Researcher: The target is the cell division protein SepF from Acaryochloris.

Target sequence: MDNLLSFQGVSPHKIRVYHPKSFEDAEEAINTMRTDDMLLVNLVAVKPTLAQRLADYFAGSTFALSGEYIEIGKKVFLLAPPSFSVKRMMASA

Starting minibinder sequence: MSERRRKLRELAKKFLPDLGEEDLEQLVNLLEIFVQIMEQGPDAISREGMKEVISDWMPPSASEEEREKILDEMIKALEEIAAQ

Backbone model:
Amino acid sequence: MDNLLSFQGVSPHKIRVYHPKSFEDAEEAINTMRTDDMLLVNLVAVKPTLAQRLADYFAGSTFALSGEYIEIGKKVFLLAPPSFSVKRMMASA
Amino acid sequence: MSERRRKLRELAKKFLPDLGEEDLEQLVNLLEIFVQIMEQGPDAISREGMKEVISDWMPPSASEEEREKILDEMIKALEEIAAQ
């Protein structure tokens, strides 16, 4: 019965889905990313110019938190905390 | 393309046949990430979280019952792929 510093009793990591429509929404989403949960940001319903600015905001904020910013598609991104090890997606050659 | 990605692409087309190519590629990218995380342990990622994400790709015309059935089947198939 030794060495029971296992994390087998902790809850599974969640993927939280967020549909931000403003920078205020994006700031709130980043604040919740401080846990071990991943955050999926879906900007499909956002106008292209705003979507690009929000994507830039998420990319910069993720760098500040030492997480990973992973492009799933043009308007869909996964923000992963540093505790995850995720293989980079093939978004471009 | 990897055999795993091929299986995931077929899975997505089986359950969500009306996806356009761009949406299909995005979903497959996501499913690969889910499988990678699942390989870290049987409870590394929540089923409810995965269902919430995948539901974004489902047609709005699907009933709640059909949505839940498809999501359950897709997650089970992902778990099987991750176990290989």

Modeller: All structures and binding outcomes here are computed by a model rather than measured.

Researcher: Does the variant with R5Q and E22Y bind the target more tightly than the starting design?

Modeller: No, predicted binding is weaker. The replacements remove a charge from each of the binder's first two helices. Neither design settles into a reliable pose, so contacts cannot explain the drop. The starting design remains the parent, the design we build on.

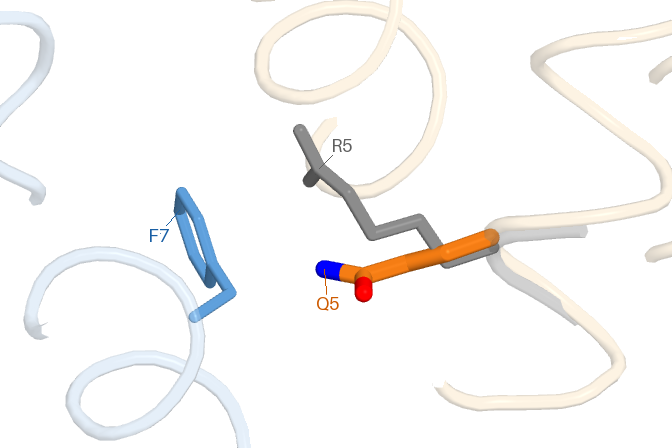
R5Q near target Phe7, with the old binder laid onto the new pose; in close-ups the old side chain is gray, the new one orange and target residues blue. Throughout, dashed lines are the polar contacts of just the one model drawn; the discussion ignores those that don't recur across predictions.

Researcher: Is the variant with R5F, Q26V and L30M an improvement or a regression?

Modeller: Neither; it is predicted to perform on par with the parent. Helices 1 and 2 become more hydrophobic, but the binder's placement stays uncertain, and nothing carries forward.

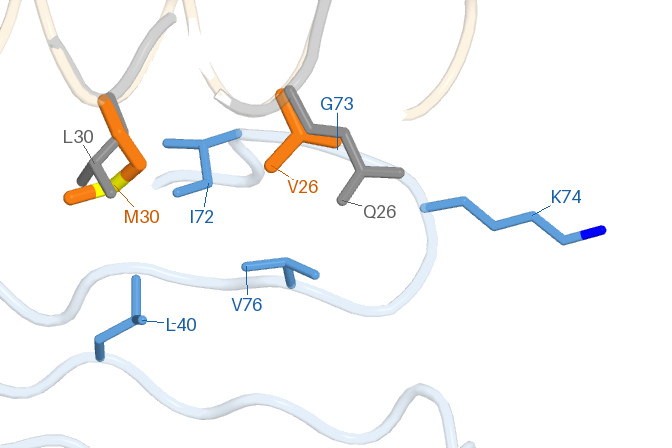
Q26V and L30M with target Leu40, Ile72, Gly73, Lys74 and Val76.

Researcher: How would you classify the effect of Q36E, Q40I and D56T on affinity?

Modeller: Detrimental, in the prediction. They add a charge to helix 2, make the following loop more hydrophobic and remove a charge from helix 3. With still no dependable pose, I cannot tie the loss to any contact.

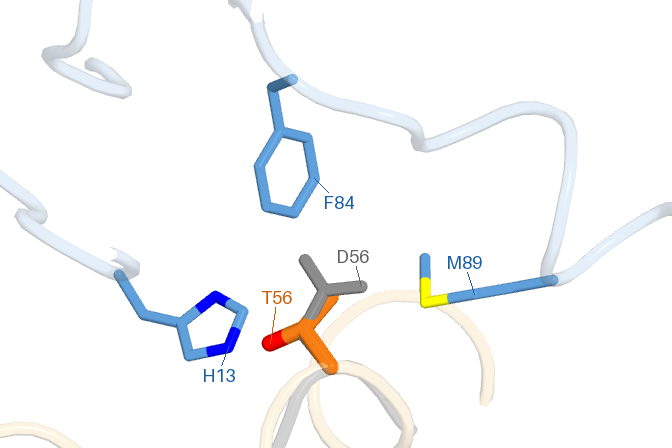
D56T, with the old binder laid onto the new pose and target His13, Phe84 and Met89 drawn.

Researcher: Could A44K and G49S cost the binder some of its grip?

Modeller: No, the predicted grip tightens greatly, and a well-defined pose emerges. The binder's Lys44, in a loop, forms a backbone-to-backbone hydrogen bond with target His13. Its Ser49, in helix 3, rests against target Ile15 and hydrogen bonds to that strand residue's backbone. Serine offers a hydroxyl that glycine lacks, which may anchor the helix, though the two replacements share the credit. This variant becomes the parent.

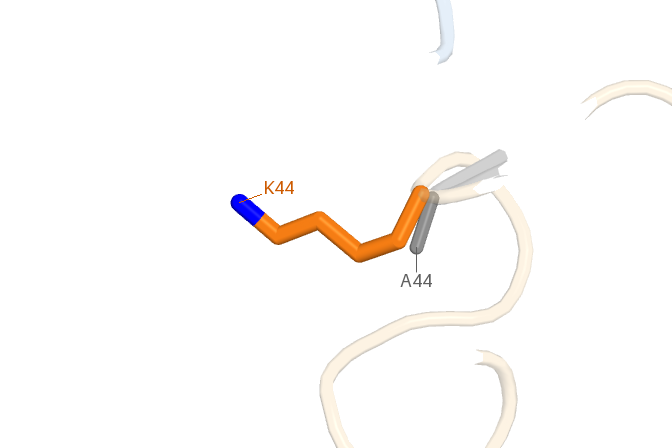
A44K, with no target residue close enough to be drawn.

Researcher: Does E52D improve affinity?

Modeller: Yes, predicted affinity improves. The binder's Glu52, in helix 3, lies against target Val17, whereas the shorter Asp52 only grazes it. Drawing a carboxylate back from a hydrophobic side chain may help, though that is an inference. Asp52 carries forward.

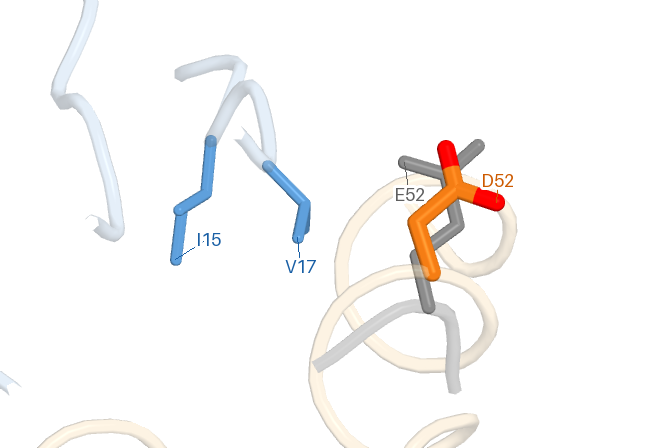
E52D with target Ile15 and Val17.

Researcher: Is the variant with Q36A, Q40S and S46L better, worse or tied?

Modeller: A predicted tie, in a shifted pose. The binder's Gln36 and Gln40 give up hydrogen bonds to the backbone of target Lys87 and Ser85, and their successors lie against target Leu5, Ser6 and Phe7. Binder Leu46 extends serine's contact with target Pro12 to Lys14 and Ile15, while binder Lys44 loses its backbone bond. New packing seems to offset the lost bonds, and the parent stays.

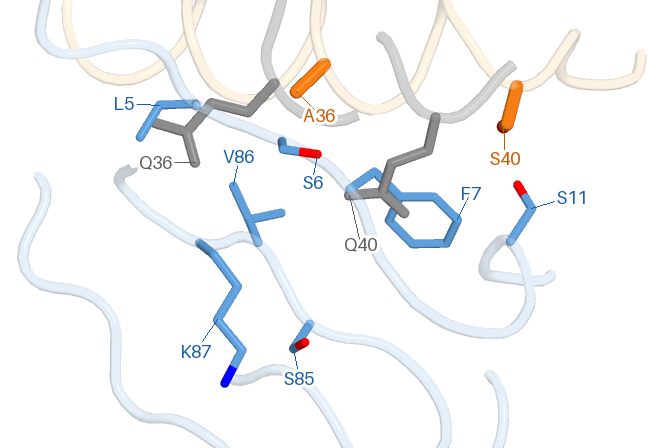
Q36A and Q40S with target Leu5, Ser6, Phe7, Ser85 and Lys87.

Researcher: With E32Q, I37V and D43L, does the binder hold on more tightly?

Modeller: No, predicted binding is much weaker. In helix 2, position 32 loses a faint contact with target Met89, while Val37 still meets target Phe84, as isoleucine does. The binder's Leu43 moves from brushing target Pro12 to leaning on His13. These modest changes do not explain so large a loss.

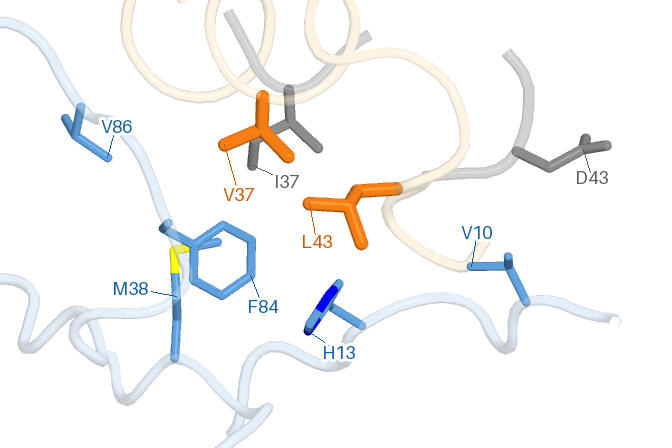
I37V and D43L with target Val10, His13, Met38, Phe84 and Val86.

Researcher: Do Q40K and D56T amount to an improvement or a regression?

Modeller: A predicted regression. The binder's Lys40 preserves glutamine's hydrogen bond to the backbone of target Ser85. In helix 3, however, Asp56 hydrogen bonds to target His19 and Asn42, while Thr56 only skims target Val17 and Asn42. Losing the carboxylate is the likelier cause, although it is not tested alone.

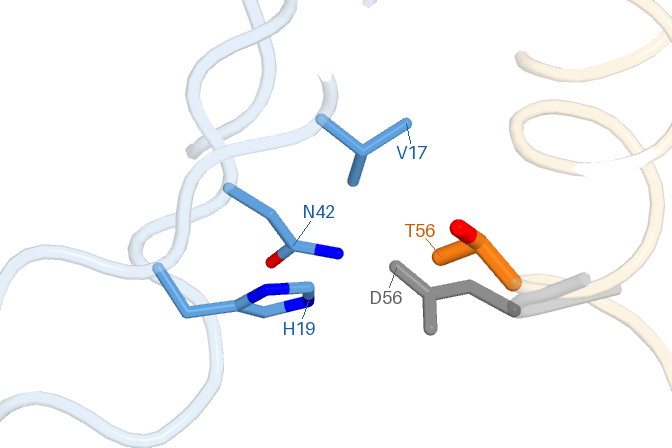
D56T with target Val17, His19 and Asn42.

Researcher: Are I45T and D56S enhancing, neutral or detrimental?

Modeller: Strongly detrimental in the model, which can no longer place the binder reliably. In the parent, the loop residue Ile45 sits against target Ile15, and Asp56 bonds to target His19 and Asn42. Threonine offers less hydrophobic surface and serine lacks the carboxylate, so either could contribute.

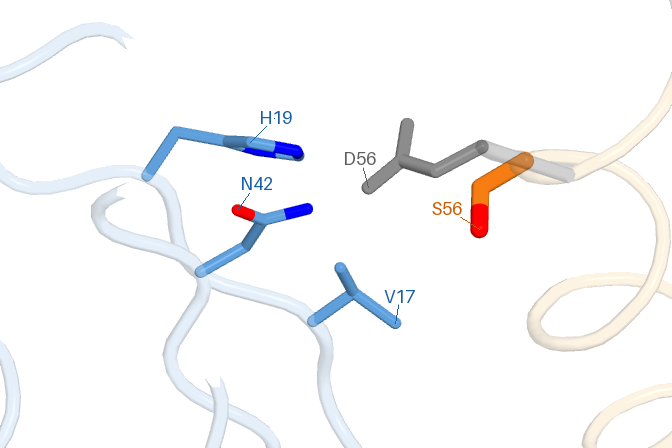
D56S laid onto the parent's pose, with target Val17, His19 and Asn42.

Researcher: Could I45E, S49H and D56E loosen the grip?

Modeller: Yes, the predicted grip loosens sharply, and the pose again becomes uncertain. The binder's Glu45 puts a charge where isoleucine meets target Ile15. Its His49 brings a bulky ring where serine fits against target Lys14 and Ile15, and Glu56 lengthens the side chain that bonds to target His19 and Asn42. Any of these might spoil the fit.

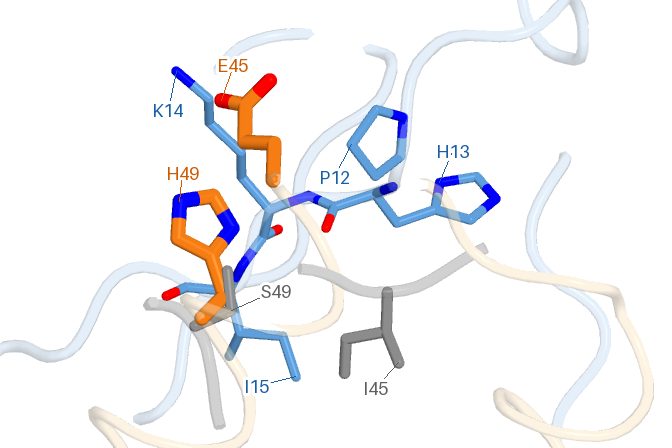
S49H and I45E laid onto the parent's pose, with target Pro12, His13, Lys14 and Ile15.

Researcher: Does affinity improve with Q26M, Q40P and K44H?

Modeller: Yes, it is predicted to improve. In helix 2, Met26 keeps glutamine's contacts with target Ile72 and Gly73 and adds Val76, plausibly suiting this hydrophobic patch. The binder's Pro40 gives up the bond to target Ser85, while His44 retains the backbone bond to target His13. Binder Ser46 now pairs with that same backbone, and Phe34 gains contact with target Ile15 as Ile45 loses it. No replacement can be credited alone, and all three enter the parent.

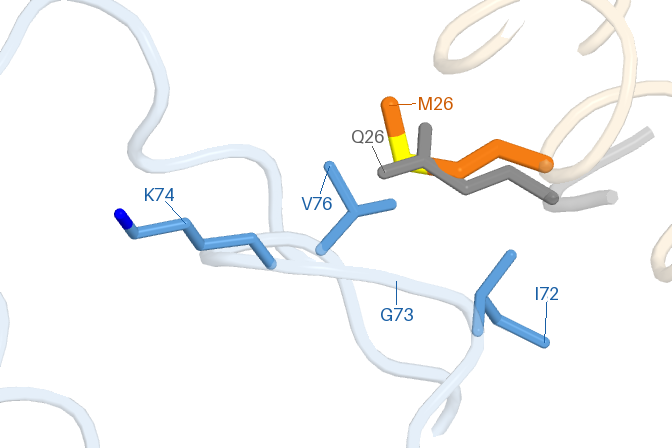
Q26M with target Ile72, Gly73, Lys74 and Val76.

Researcher: Would you tag the variant with S46I and D56T as better, worse or a tie?

Modeller: Far worse, by prediction. The binder's Ile46 lies against target Pro12, Lys14 and Ile15, but the pose shifts, and both positions 44 and 46 lose their backbone bonds to target His13. Binder Thr56 again forfeits the bonds to target His19 and Asn42. Fresh contacts from helix 2 to the target's N-terminal stretch apparently cannot compensate.

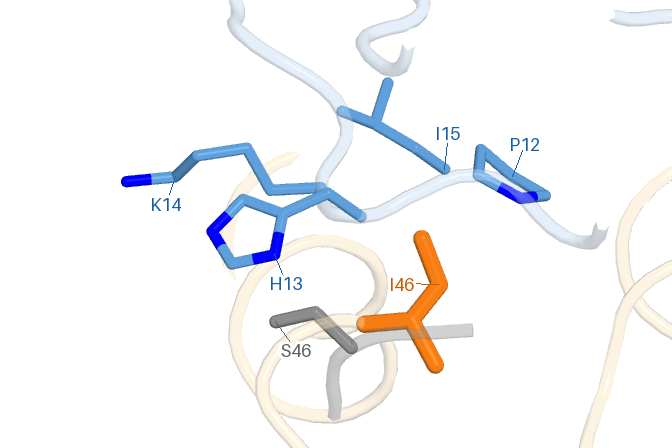
S46I, with the old binder laid onto the new pose, beside target Pro12, His13, Lys14 and Ile15.

Researcher: Does the variant with L30I, I33V and V53P bind more tightly?

Modeller: No, computed binding is far weaker. The binder's Ile30 keeps leucine's contacts with target Leu40 and Ile72, and Val33 retains target Leu78 while adding Met89. Binder Pro53 stays on target Ile15 but trades Leu40 for Val17. Proline lacks the amide hydrogen needed within a helix, so it may distort helix 3, though its effect is not isolated.

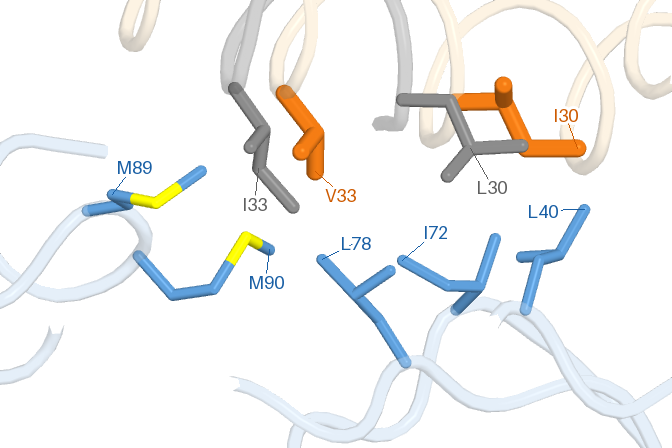
I33V and L30I with target Leu40, Ile72, Leu78, Met89 and Met90.

Researcher: Are F34L and S46K an improvement or a regression?

Modeller: A regression, the model predicts. In helix 2, Leu34 hardly reaches target Ile15, which the larger phenylalanine contacts. The binder's Lys46 hydrogen bonds to target Ser11 and the backbone of Pro12, but the pose moves and the backbone pairing with target His13 disappears. Both thinner packing and the displaced loop could matter.

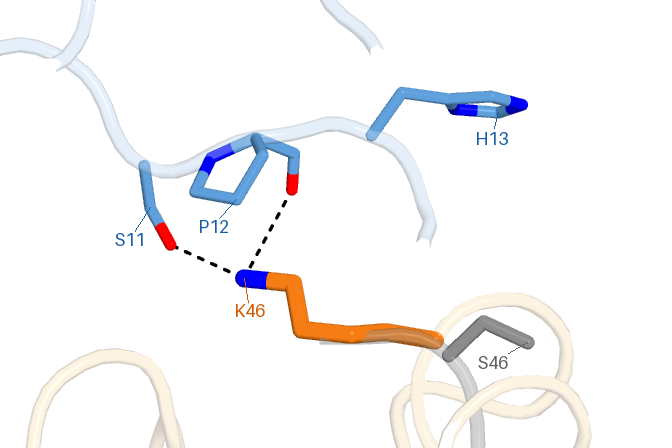
S46K, with the old binder laid onto the new pose, beside target Ser11, Pro12 and His13.

Researcher: How would you classify I33V on its own?

Modeller: Detrimental to predicted affinity. The binder's Ile33 reaches from helix 2 to Leu78 on a target strand, whereas Val33 here touches target Met89 instead. Valine also scores poorly in the earlier combination, where it still meets Leu78, so the inference is that isoleucine's extra carbon fills this space better.

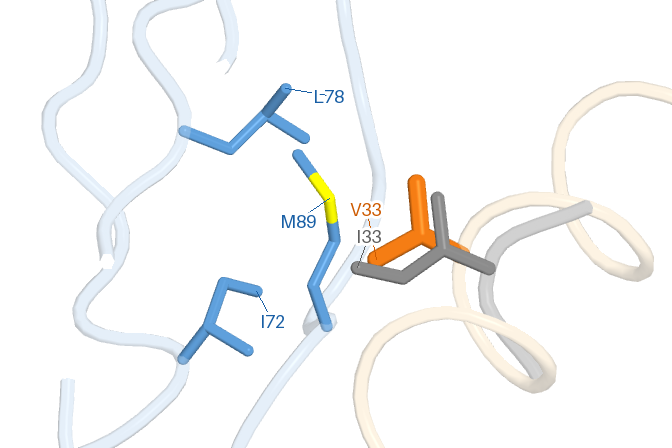
I33V with target Ile72, Leu78 and Met89.

Researcher: Could I33Y, Q36Y and D52M cost some grip?

Modeller: Yes, the modelled grip is much looser, with no trustworthy pose left. The binder's Tyr33 may be too large for the space beside target Leu78. Tyr36 and Met52 also add bulk, where the parent only brushes the target's C-terminal stretch and Val17. Crowding is plausible, but I cannot locate it.

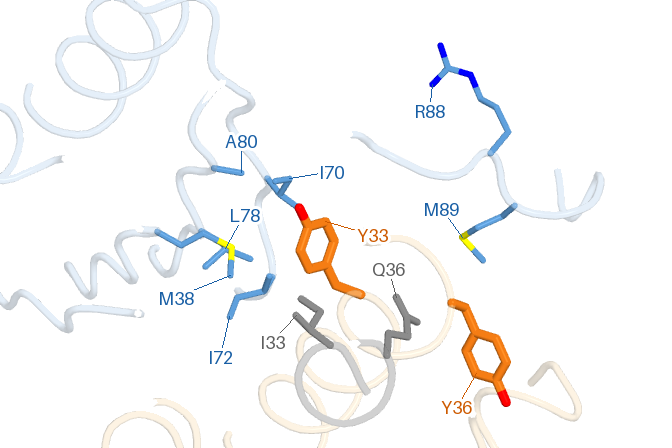
I33Y and Q36Y with target Met38, Ile70, Ile72, Leu78, Arg88 and Met89.

Researcher: Do Q36A, H44K and E73K improve affinity?

Modeller: Yes, computed affinity improves. The binder's Gln36 only grazes target Arg88, Met89, Met90 and Ser92, whereas Ala36 settles against Met90, and binder Pro40 now meets target Met89. Binder Lys44 keeps the backbone bond to target His13, and position 73, in helix 4, has no lasting target contact either way. Alanine may let the methionines approach, but the credit is shared, and the earlier variant containing it only ties. All three carry forward.

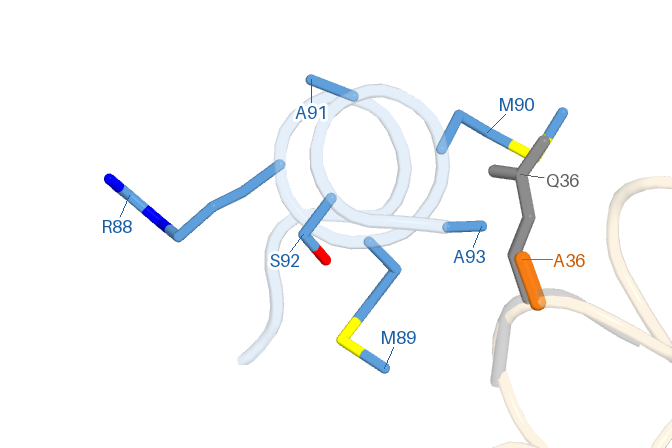
Q36A with the target stretch from Arg88 to Ala93.

Researcher: Is the variant with M26E and I45F better, worse or tied?

Modeller: It is predicted to be much worse. The binder's Glu26 gains a hydrogen bond to the backbone of target Lys74 but loses target Val76, putting a charge beside a hydrophobic patch. Binder Phe45 presses against target His13, Lys14, Ile15 and Met38, where isoleucine makes only light contact. Meanwhile binder Leu30, Ala36 and Ser46 lose packing, suggesting that the new contacts come at the expense of the wider fit.

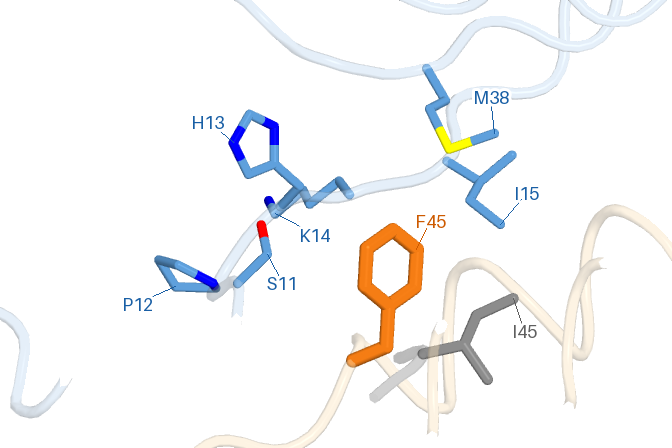
I45F with target Ser11, Pro12, His13, Lys14, Ile15 and Met38.

Researcher: Which design is best overall?

Modeller: The one carrying Q26M, Q36A, Q40P, A44K, G49S, E52D and E73K. It is predicted to bind far better than the starting design, with a confidently modelled interface.

Final sequence: MSERRRKLRELAKKFLPDLGEEDLEMLVNLLEIFVAIMEPGPDKISRESMKDVISDWMPPSASEEEREKILDKMIKALEEIAAQ

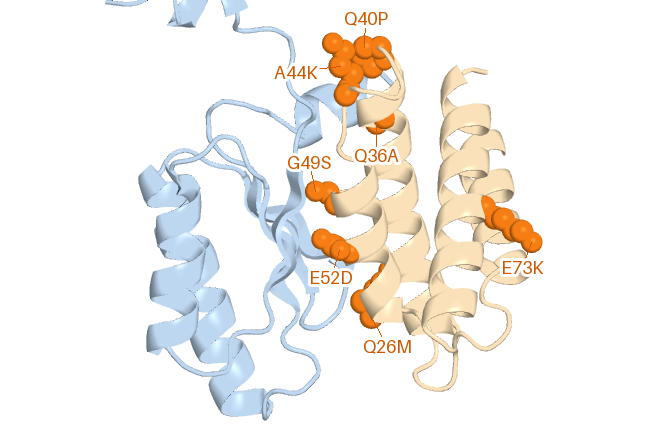
The final complex, with the target pale blue, the binder pale orange and side chains that differ from the start as orange spheres.

Researcher: What does this target want from a binder?

Modeller: The predictions favor a hydrophobic face on helix 2. Binder Met26 and Leu30 cover the patch around target Ile72, whose backbone bonds to binder Asn29. Binder Ile33 meets target Leu78, Val86 and Met90, with a small Ala36 also against Met90. Binder Phe34 and Val53 pack against target Ile15, and Ile37 against target Met38 and Phe84.

They also favor well-placed hydrogen bonds: from the binder's backbone at 44 and 46 to target His13, from a small Ser49 to the backbone of target Ile15, and from Asp56 to target His19 and Asn42. Position 44 accepts lysine or histidine, while 46 appears to hold the pose best as serine.

The clearest preferences, from single replacements, are aspartate over glutamate at binder position 52 and isoleucine over valine at 33. On the less certain evidence of combined replacements, the predictions disfavor replacing Asp56 or Ile45, adding bulk at 33 or 49, placing a charge at 26 and putting proline inside helix 3.